An antibody Fv against the conjugative transfer protein MobI(A/C)

The target was MobI(A/C), a conjugative transfer protein from Comamonas jiangduensis, of which the sequence used may be a single domain. The site spanned a helix rich in charged residues, several strands and the adjoining loops. All structures and binding effects described here were computed, and none was measured.

Target: MLYHDRSSLLADLALRASTATSQLESILTLPYKQRGDFQEEVESSEFTKVINQLLEYEKCIIRLKAEALCTEYRNQLEEHYLENPHENKTFLYCHVRTKLNNVSIFWFKQRVIPKHKLKTDTSQSAFTQYIRKGTSDKYDLKFASRESVEVKALISYYEEKFAELRSRLTVIGKIKRSIAKTNKA

Starting Fv: VH: EVQLVESGGALVQPGRSLRLSCAASGFTFSDYIMHWVRQAPGKGLEWVSGIKSDGSTAGYADSVKGRFTISRDNAKNSLYLQVNSLRAEDTALYYCVKRDLFIMPDPDDDGGGVYWGQGTLVTVSS VL: DIVMTQFPLSLPVTPGEPASISCRSSQSLSDGDNPVLLDWYLQKPGQSPQLLIYLVSNRASGVPDRFSGSGSGTDFTLKISRVEAEDVGVYYCMQSRVGYTFGQGTRLEIK

Predicted structure:
Amino acid sequence: MLYHDRSSLLADLALRASTATSQLESILTLPYKQRGDFQEEVESSEFTKVINQLLEYEKCIIRLKAEALCTEYRNQLEEHYLENPHENKTFLYCHVRTKLNNVSIFWFKQRVIPKHKLKTDTSQSAFTQYIRKGTSDKYDLKFASRESVEVKALISYYEEKFAELRSRLTVIGKIKRSIAKTNKA
Amino acid sequence: EVQLVESGGALVQPGRSLRLSCAASGFTFSDYIMHWVRQAPGKGLEWVSGIKSDGSTAGYADSVKGRFTISRDNAKNSLYLQVNSLRAEDTALYYCVKRDLFIMPDPDDDGGGVYWGQGTLVTVSS
Amino acid sequence: DIVMTQFPLSLPVTPGEPASISCRSSQSLSDGDNPVLLDWYLQKPGQSPQLLIYLVSNRASGVPDRFSGSGSGTDFTLKISRVEAEDVGVYYCMQSRVGYTFGQGTRLEIK
């Protein structure tokens, strides 16, 4: 179970880091000639490898959380319409896309191509349209401006949670780029 | 895999009551709206009732309003339908249903599904 | 309530031939450029219903591509390009725009 293994993994890494720090501190109490063959290049490479692995693990956790929130949102919408069966239903949804090692959390709308633009035998052609976020970690909720007060509140609630997750993904990206710069030959 | 198993159907006289149950497994039951749909012998399908994930609000078809009560126990992964003041026209196979449908932007992603139990038969006759 | 009416109620078909089932709603299910909340179900003999098509034209997971759906407004169609023996059963359309209402069913049988 991924969530159960995270606690054990972090505890093991904390113990290993503590042990390695204690060993290094012991070495530093010795005169330089007695410190053995310590190789900073090897240590820097191992450090970078472990950090990158932790960052990838954290991205997977964020992806799992984001996907769960997308499912919760859909269920909350359906619950709202159970209470309000005559309200016009929204087709605004959220989705987690994974491409080129990137995790993206975005809103999209399901739509139908207008009949005057159809050239096929199909009398309806449904498609999805991603909503632009720009460079910010948080959407401008203008795309939901025509929804009911209750649906707007629901979208706002989940977007706050997504924005937090996007902020964490942004930080991960910055850390990975910084590490890559330190490893240039 | 999603599994829904209904029980509690019986042969009863008009005016009597029954409690139908549905045991759910293979998904996080407490996250989803659940529904009852019924099918009279040799007839089509009729939506009966639905209930929010936390059990706080329920919807009913006009034909059963005031007589049927839907409920759930999320700790037991169980859905219930209390069917009171039964009439001959309530004779039907009662299905437990889980529905979660939408179009995914990525064509490889699953857009959810609709899952039905095997049904439990209620027969109302004098 | 929105009433769903299916045609035909009985459809005998020779294996390998196409089949077409119509469904009509008492009110338009269209809402501007929003998708139409119209689904199709198949109930095979002795089984529970299973989803075939949702939102007019989207095949459910595991449904063969010989099944297709189309329509708008009040008129909807399910097509089977080449009927197989396993396709026998009763087909239902369902709307979910206002509550949930099924058509009366179309029984597809092999001649």
């Amino acid at each position: 179970m991924l969530y159960h293994d995270r606690s054990s993994l972090l505890a093991d890494l904390a113990l290993r880091a503590s042990t390695a720090t204690s060993q290094l501190e012991s070495i530093l109490t010795l005169p330089y000639k007695q410190r053995g063959d310590f190789q900073e290049e090897v240590e820097s490479s191992e450090f970078t490898k472990v950090i990158n692995q932790l960052l990838e693990y954290e991205k997977c956790i964020i992806r799992l959380k984001a996907e769960a929130l997308c499912t919760e949102y859909r269920n909350q919408l359906e619950e709202h319409y159970l209470e309000n069966p005559h309200e016009n239903k929204t087709f605004l949804y959220c989705h987690v896309r994974t491409k080129l090692n990137n995790v993206s959390i975005f809103w999209f709308k399901q739509r139908v191509i207008p009949k005057h633009k159809l050239k096929t035998d199909t009398s309806q052609s449904a498609f999805t349209q991603y909503i632009r976020k720009g460079t910010s970690d948080k959407y401008d909720l203008k795309f939901a401006s025509r929804e009911s007060v209750e649906v707007k509140a629901l979208i706002s609630y989940y977007e706050e949670k997504f924005a937090e997750l996007r902020s964490r993904l942004t930080v991960i990206g910055k850390i990975k780029r910084s590490i890559a710069k330190t490893n240039k030959a | 895999e999603v599994q829904l198993v209904e029980s509690g159907g019986a042969l009863v006289q008009p005016g009597r009551s029954l409690r139908l149950s549905c045991a759910a497994s293979g998904f996080t039951f407490s996250d989803y709206i659940m529904h009852w749909v019924r099918q009279a012998p040799g007839k089509g399908l009729e939506w009966v009732s639905g209930i929010k994930s936390d059990g706080s609000t329920a919807g009913y078809a006009d034909s059963v309003k005031g007589r049927f009560t839907i409920s759930r126990d999320n700790a037991k992964n169980s859905l219930y339908l209390q069917v009171n003041s039964l009439r001959a026209e309530d004779t039907a196979l009662y299905y437990c249903v889980k529905r979660d449908l939408f179009i995914m932007p990525d064509p490889d992603d699953d857009g959810g599904g609709v899952y039905w139990g095997q049904g439990t038969l209620v027969t109302v006759s004098s | 309530d929105i009433v769903m009416t299916q045609f035909p109620l009985s459809l005998p078909v020779t294996p390998g031939e196409p089949a077409s089932i119509s469904c009509r709603s008492s009110q338009s299910l269209s809402d501007g450029d929003n998708p139409v909340l119209l689904d199709w179900y198949l109930q095979k003999p002795g089984q529970s219903p299973q989803l075939l098509i949702y939102l007019v034209s989207n095949r459910a997971s595991g449904v063969p591509d010989r099944f297709s759906g189309s329509g708008s407004g009040t008129d909807f169609t399910l097509k089977i390009s080449r009927v197989e023996a396993e396709d026998v059963g009763v087909y239902y359309c369902m709307q979910s725009r206002v509550g949930y209402t099924f058509g009366q069913g179309t029984r597809l049988e092999i001649k």

Binder residues carry the prefix H: or L: for the heavy or light chain, numbered sequentially along each; target residues have no prefix. Each mutant was built on and compared with the template, the best design so far. In the starting Fv, CDR-H1 and CDR-H2 lay along the helix from Thr71 to Glu83, CDR-H3 reached from Arg74 across the strands, and CDR-L1 met Phe91 and Gln110 to Val112.

With H:Asp100 changed to Asn and L:Tyr100 to Asn, affinity was predicted to fall. H:Asp100 in CDR-H3 had formed a salt bridge with Arg74, whereas the neutral amide only grazed Glu78. L:Tyr100 gave up a marginal contact with Glu78. The lost charge pair was the likelier cause, although the mutations were not tested apart.

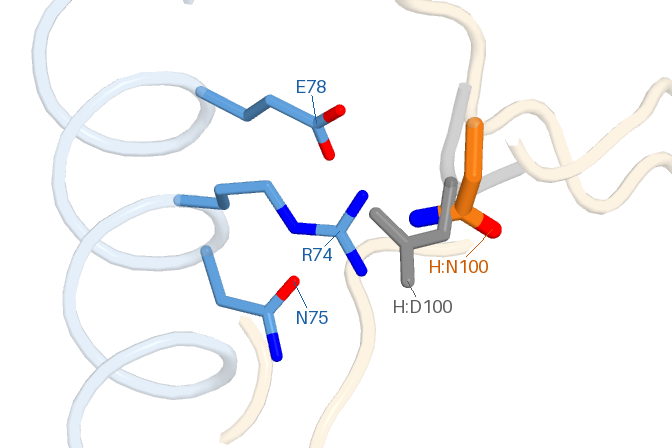
H:Asp100 to Asn near Arg74, Asn75 and Glu78, with the old side chain gray, the new one orange and target residues blue. Dashes in these pictures mark polar contacts in a single prediction; the text follows the consensus of the predictions, so the two can differ.

Against the template, the H:Ile33 to Val mutant won on predicted affinity. This CDR-H1 side chain still rested on Glu78 and Glu79 but no longer reached Leu82, and H:His35 gained a hydrogen bond to Glu78. Removing one carbon may have let the loop settle better against the helix. This mutant became the template.

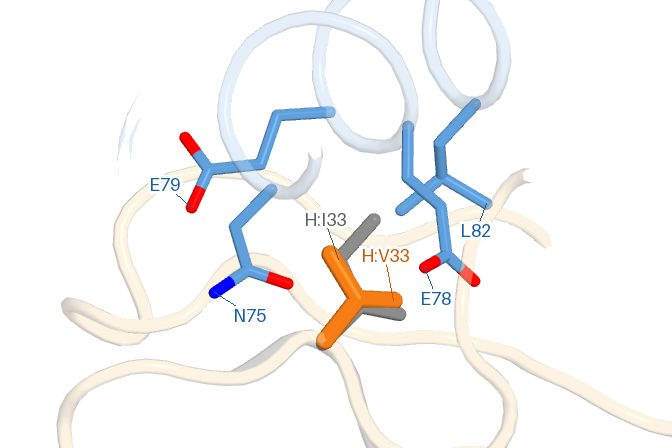
H:Ile33 to Val beside Asn75, Glu78, Glu79 and Leu82.

In the mutant combining H:Tyr32 to Phe with L:Gly32 to Tyr, modelled recognition of the target was better. H:Phe32 kept the contact with Thr71 and lost that with Asn75, which instead formed a hydrogen bond with the H:Val33 backbone. In CDR-L1, where glycine had made no lasting contact, the tyrosine lay against Pro114 and His116. Aromatic rings stack well on proline and histidine, so this new surface plausibly helped, though neither mutation was isolated. Both were carried forward.

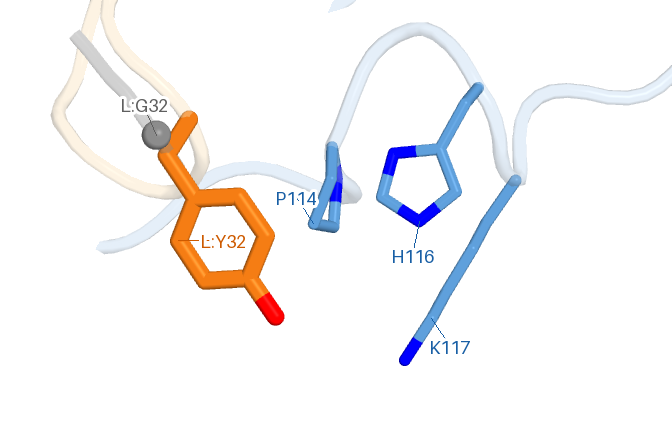
L:Gly32 to Tyr with Pro114, His116 and Lys117.

Predicted affinity for the H:Leu101 to Pro mutant went down. The leucine had no stable target contact, and proline added one with Arg74. However, the neighboring H:Asp100 lost its salt bridge, and CDR-H1 lost its contact with Thr71 and a backbone bond to Asn75. The leucine may have supported a CDR-H3 shape that proline could not preserve.

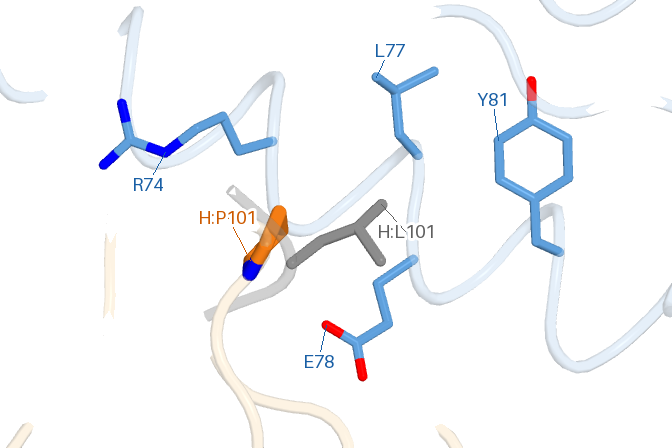
H:Leu101 to Pro near Arg74, Leu77, Glu78 and Tyr81.

With H:Asp31 to Ser installed, the Fv was predicted to be a roughly equivalent binder. This CDR-H1 residue bonded to Asn75 through its backbone both before and after, which probably explains why the side chain mattered little. The template kept its aspartate.

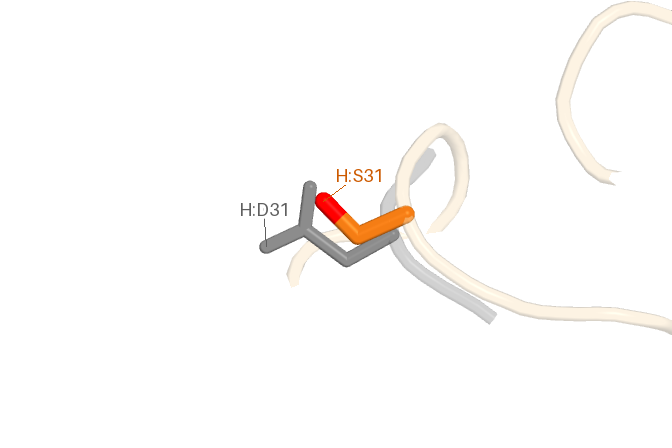
H:Asp31 to Ser, with no target residue close enough to be drawn.

Carrying H:Thr57 to Asp, the Fv was expected to attach far less firmly. The CDR-H2 threonine had lain against Glu83 and hydrogen-bonded to it. Aspartate put a negative charge beside that carboxylate, presumably replacing attraction with repulsion. Across the interface, L:Tyr32 also came away from Pro114 and His116.

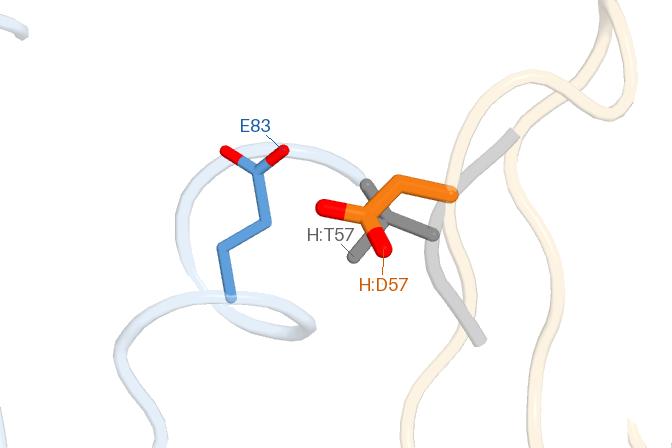
H:Thr57 to Asp next to Glu83.

When H:Phe32 was returned to Tyr, together with H:Leu101 to Pro and L:Asn34 to Gly, predicted affinity fell steeply. In the template, H:Phe32 had touched Thr71 and L:Asn34 had rested on Phe91. The mutant could not be placed reliably on the target, so contacts offered no explanation. The proline had already been unfavorable alone, and glycine may have further loosened CDR-L1.

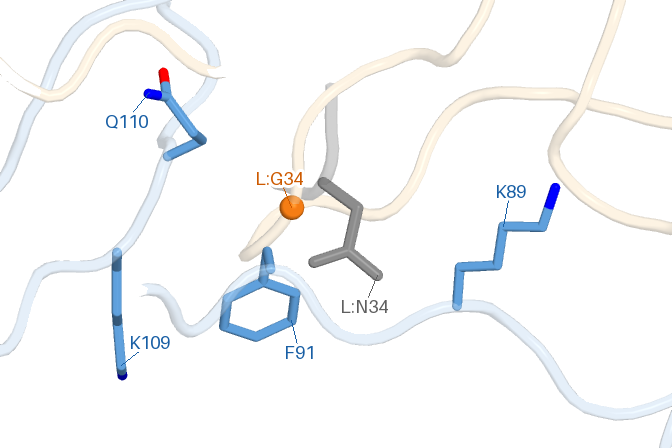
L:Asn34 to Gly near Lys89, Phe91, Lys109 and Gln110.

A mutant with H:Val33 to Ile, H:Asp100 to Arg and H:Asp109 to Glu lost heavily to the template on computed affinity. Isoleucine regained Leu82 but lacked the backbone bond to Asn75. Arginine could not pair with Arg74 and merely brushed Thr71 and Asn75, while the longer glutamate failed to keep the hydrogen bond to His95. The binder shifted, and H:Ile103 lost its backbone bond to Gln110. Charge reversal was a likely contributor, though all three mutations could have played a part.

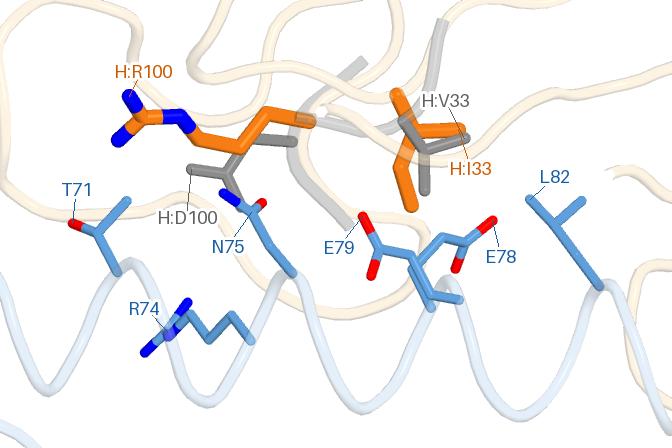
H:Val33 to Ile and H:Asp100 to Arg, with Thr71, Arg74, Asn75, Glu78, Glu79 and Leu82.

In the mutant bearing H:Leu101 to Phe, H:Pro105 to Val and L:Leu37 to Val, predicted recognition was poorer. H:Phe101 found Lys89 and Tyr93, H:Val105 stayed on Phe108 while trading Thr128 for His95 and Phe106, and L:Val37 remained on Phe91. Yet the salt bridge to Arg74 and the H:Val33 bond to Asn75 disappeared, as they had with proline at H:101. The added packing apparently did not compensate.

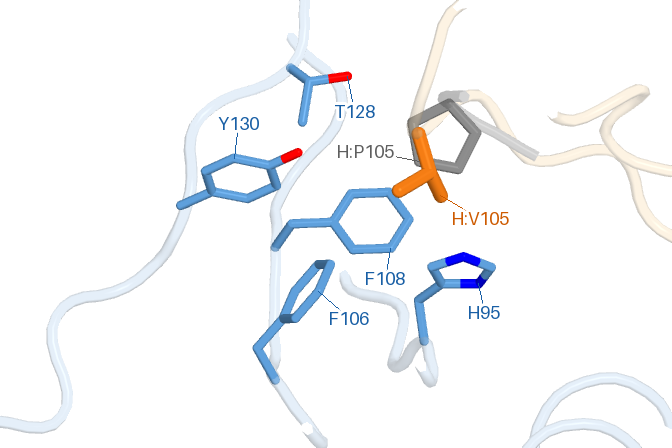
H:Pro105 to Val among His95, Phe106, Phe108, Thr128 and Tyr130.

Predicted affinity for the H:Leu101 to Glu mutant went down sharply. No dependable binding arrangement emerged, so the cause remained uncertain. A carboxylate near Glu78 and the largely nonpolar Leu77, Tyr81 and Tyr93 would be poorly accommodated. As with the other substitutions here, the loop may also have lost the support of leucine.

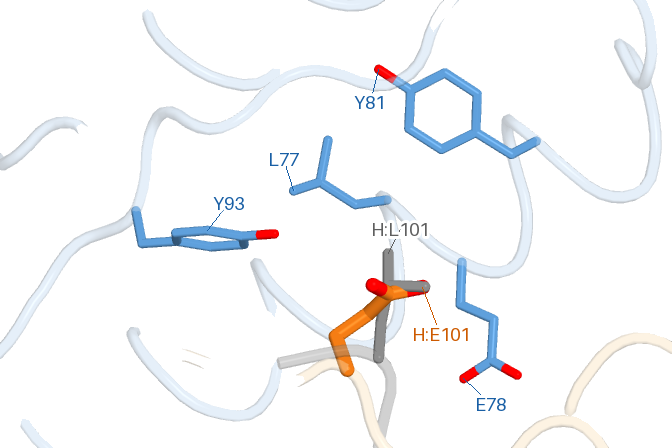
H:Leu101 to Glu near Leu77, Glu78, Tyr81 and Tyr93.

With H:His35 to Ser and H:Asp100 to Pro installed, the Fv was modelled as a much inferior binder. The short serine lost the histidine's hydrogen bond to Glu78, and proline lay against Glu78 with no charge to offer Arg74. The binder moved, and H:Phe102 left Arg74 and Tyr93. A new salt bridge from H:Arg99 to Glu78 seemingly could not replace the original polar contacts.

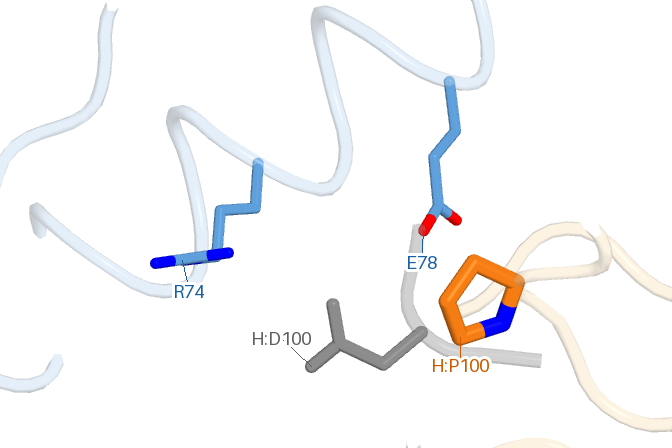
H:Asp100 to Pro with Arg74 and Glu78.

Carrying H:Ser53 to Gly and L:Ser57 to Arg, the Fv was predicted to attach much less firmly. Glycine kept the CDR-H2 backbone bond to Glu79 but lacked the hydroxyl that had also bonded to it. In CDR-L2, arginine replaced a hydrogen bond to Ser125 with packing and reached the Asp121 backbone, while L:Tyr32 left Pro114 and His116. Either the missing hydroxyl or the bulky arginine could have been responsible.

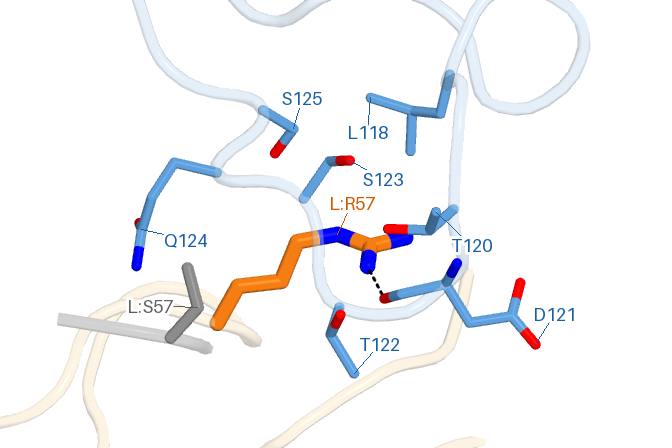
L:Ser57 to Arg beside Leu118 and the stretch from Thr120 to Ser125.

Against the template, the mutant with H:Phe32 to Leu and H:Ser53 to Pro lost by a wide margin in predicted affinity. Leucine left Thr71 and scarcely reached Asn75. Proline, having neither a backbone NH nor a hydroxyl, could only pack against Glu79. The binder shifted, taking H:Asp100 from Arg74 toward the like-charged Glu78, which suggested that these positions helped align the heavy chain on the helix.

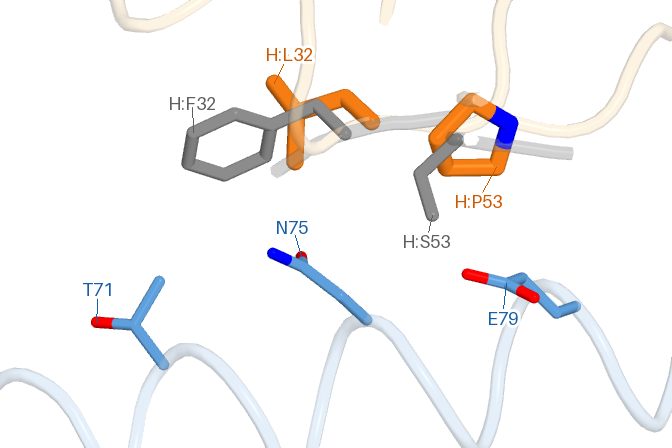
H:Ser53 to Pro and H:Phe32 to Leu, with Thr71, Asn75 and Glu79.

In the mutant combining H:Met104 to Tyr, L:Tyr32 to Gln and L:Arg97 to Glu, computed recognition was far poorer. Methionine had rested on His95; tyrosine instead met Tyr93 and Phe108 and hydrogen-bonded to Arg74, while the Arg74 salt bridge and the H:Ile103 bond to Gln110 were lost. L:Gln32 gave up Pro114 and His116, and L:Glu97 gained a backbone bond to Lys89. A disturbed CDR-H3 and the missing CDR-L1 ring may both have contributed.

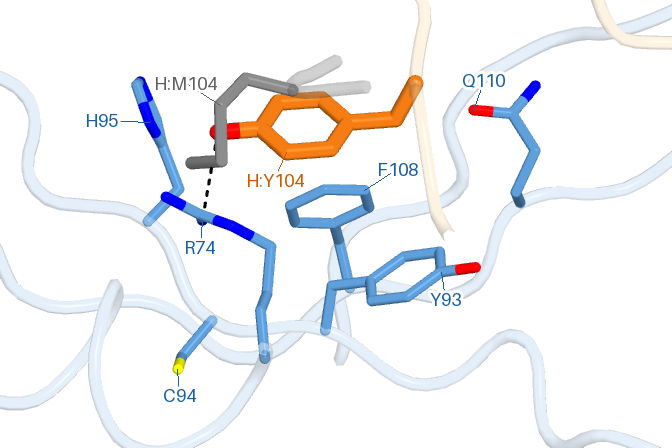
H:Met104 to Tyr, with the old binder laid onto the new pose, near Arg74, Tyr93, Cys94, His95, Phe108 and Gln110.

Predicted affinity went up for the mutant with H:Phe102 to Leu, L:Val56 to Ala and L:Arg97 to Lys. Leucine kept the contacts with Arg74 and Tyr93 and added Phe108, perhaps because a branched side chain fitted this aromatic patch better than a flat ring. L:Ala56 shed faint contacts with Ser123 and Gln124, and neighboring L:Leu55 gained Ala126. In CDR-L3, where arginine had only skimmed the target, L:Lys97 made a backbone bond to Lys89. Credit could not be divided, and all three were retained.

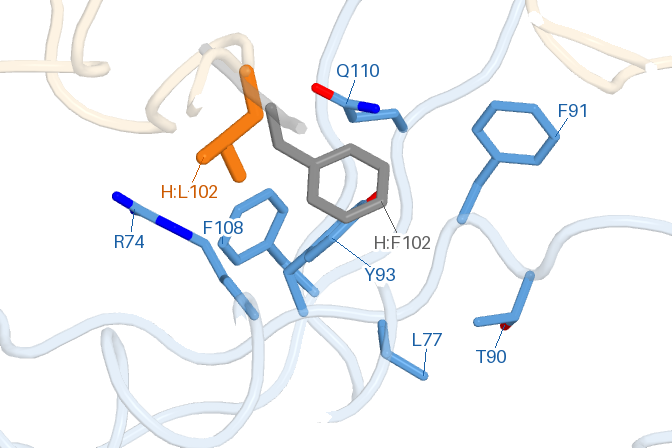
H:Phe102 to Leu among Arg74, Leu77, Thr90, Phe91, Tyr93, Phe108 and Gln110.

That mutant was the best design overall, with a confidently modelled interface and predicted binding far better than at the start. It carried H:Phe32, H:Val33, H:Leu102, L:Tyr32, L:Ala56 and L:Lys97.

Final Fv: VH: EVQLVESGGALVQPGRSLRLSCAASGFTFSDFVMHWVRQAPGKGLEWVSGIKSDGSTAGYADSVKGRFTISRDNAKNSLYLQVNSLRAEDTALYYCVKRDLLIMPDPDDDGGGVYWGQGTLVTVSS VL: DIVMTQFPLSLPVTPGEPASISCRSSQSLSDYDNPVLLDWYLQKPGQSPQLLIYLASNRASGVPDRFSGSGSGTDFTLKISRVEAEDVGVYYCMQSKVGYTFGQGTRLEIK

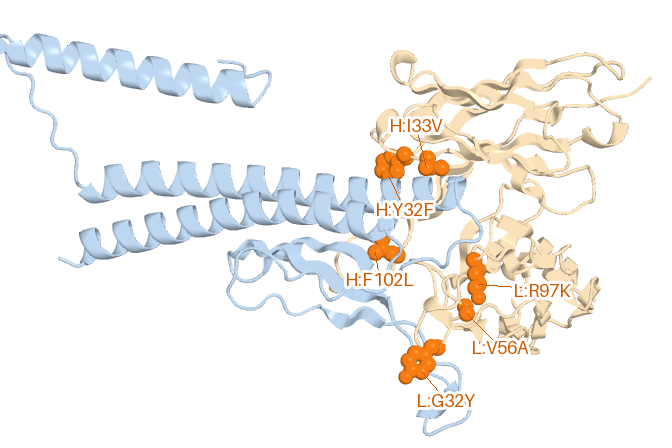
The final complex, with the target pale blue, the binder pale orange and side chains that differ from the start as orange spheres.

The predictions favored a binder that matched the charges of the target helix: aspartate at H:100 for Arg74, and hydroxyls at H:53 and H:57 for Glu79 and Glu83, alongside H:Lys52. Valine was preferred to isoleucine at H:33, while H:31 accepted either aspartate or serine. On the strands, the best design used nonpolar side chains from H:102 to H:105 to cover Tyr93, His95, Phe108 and Thr128. Its light chain offered an aromatic ring at L:32 to Pro114 and His116, and L:Asp33 to Lys109 and Arg111.

The changes to avoid were an acid facing Glu83, replacement of H:Leu101 with proline or glutamate and, on the evidence of combined mutations, removal of the H:Asp100 charge or the H:Ser53 hydroxyl. New contacts did not improve predicted binding in any mutant that lost the salt bridge to Arg74.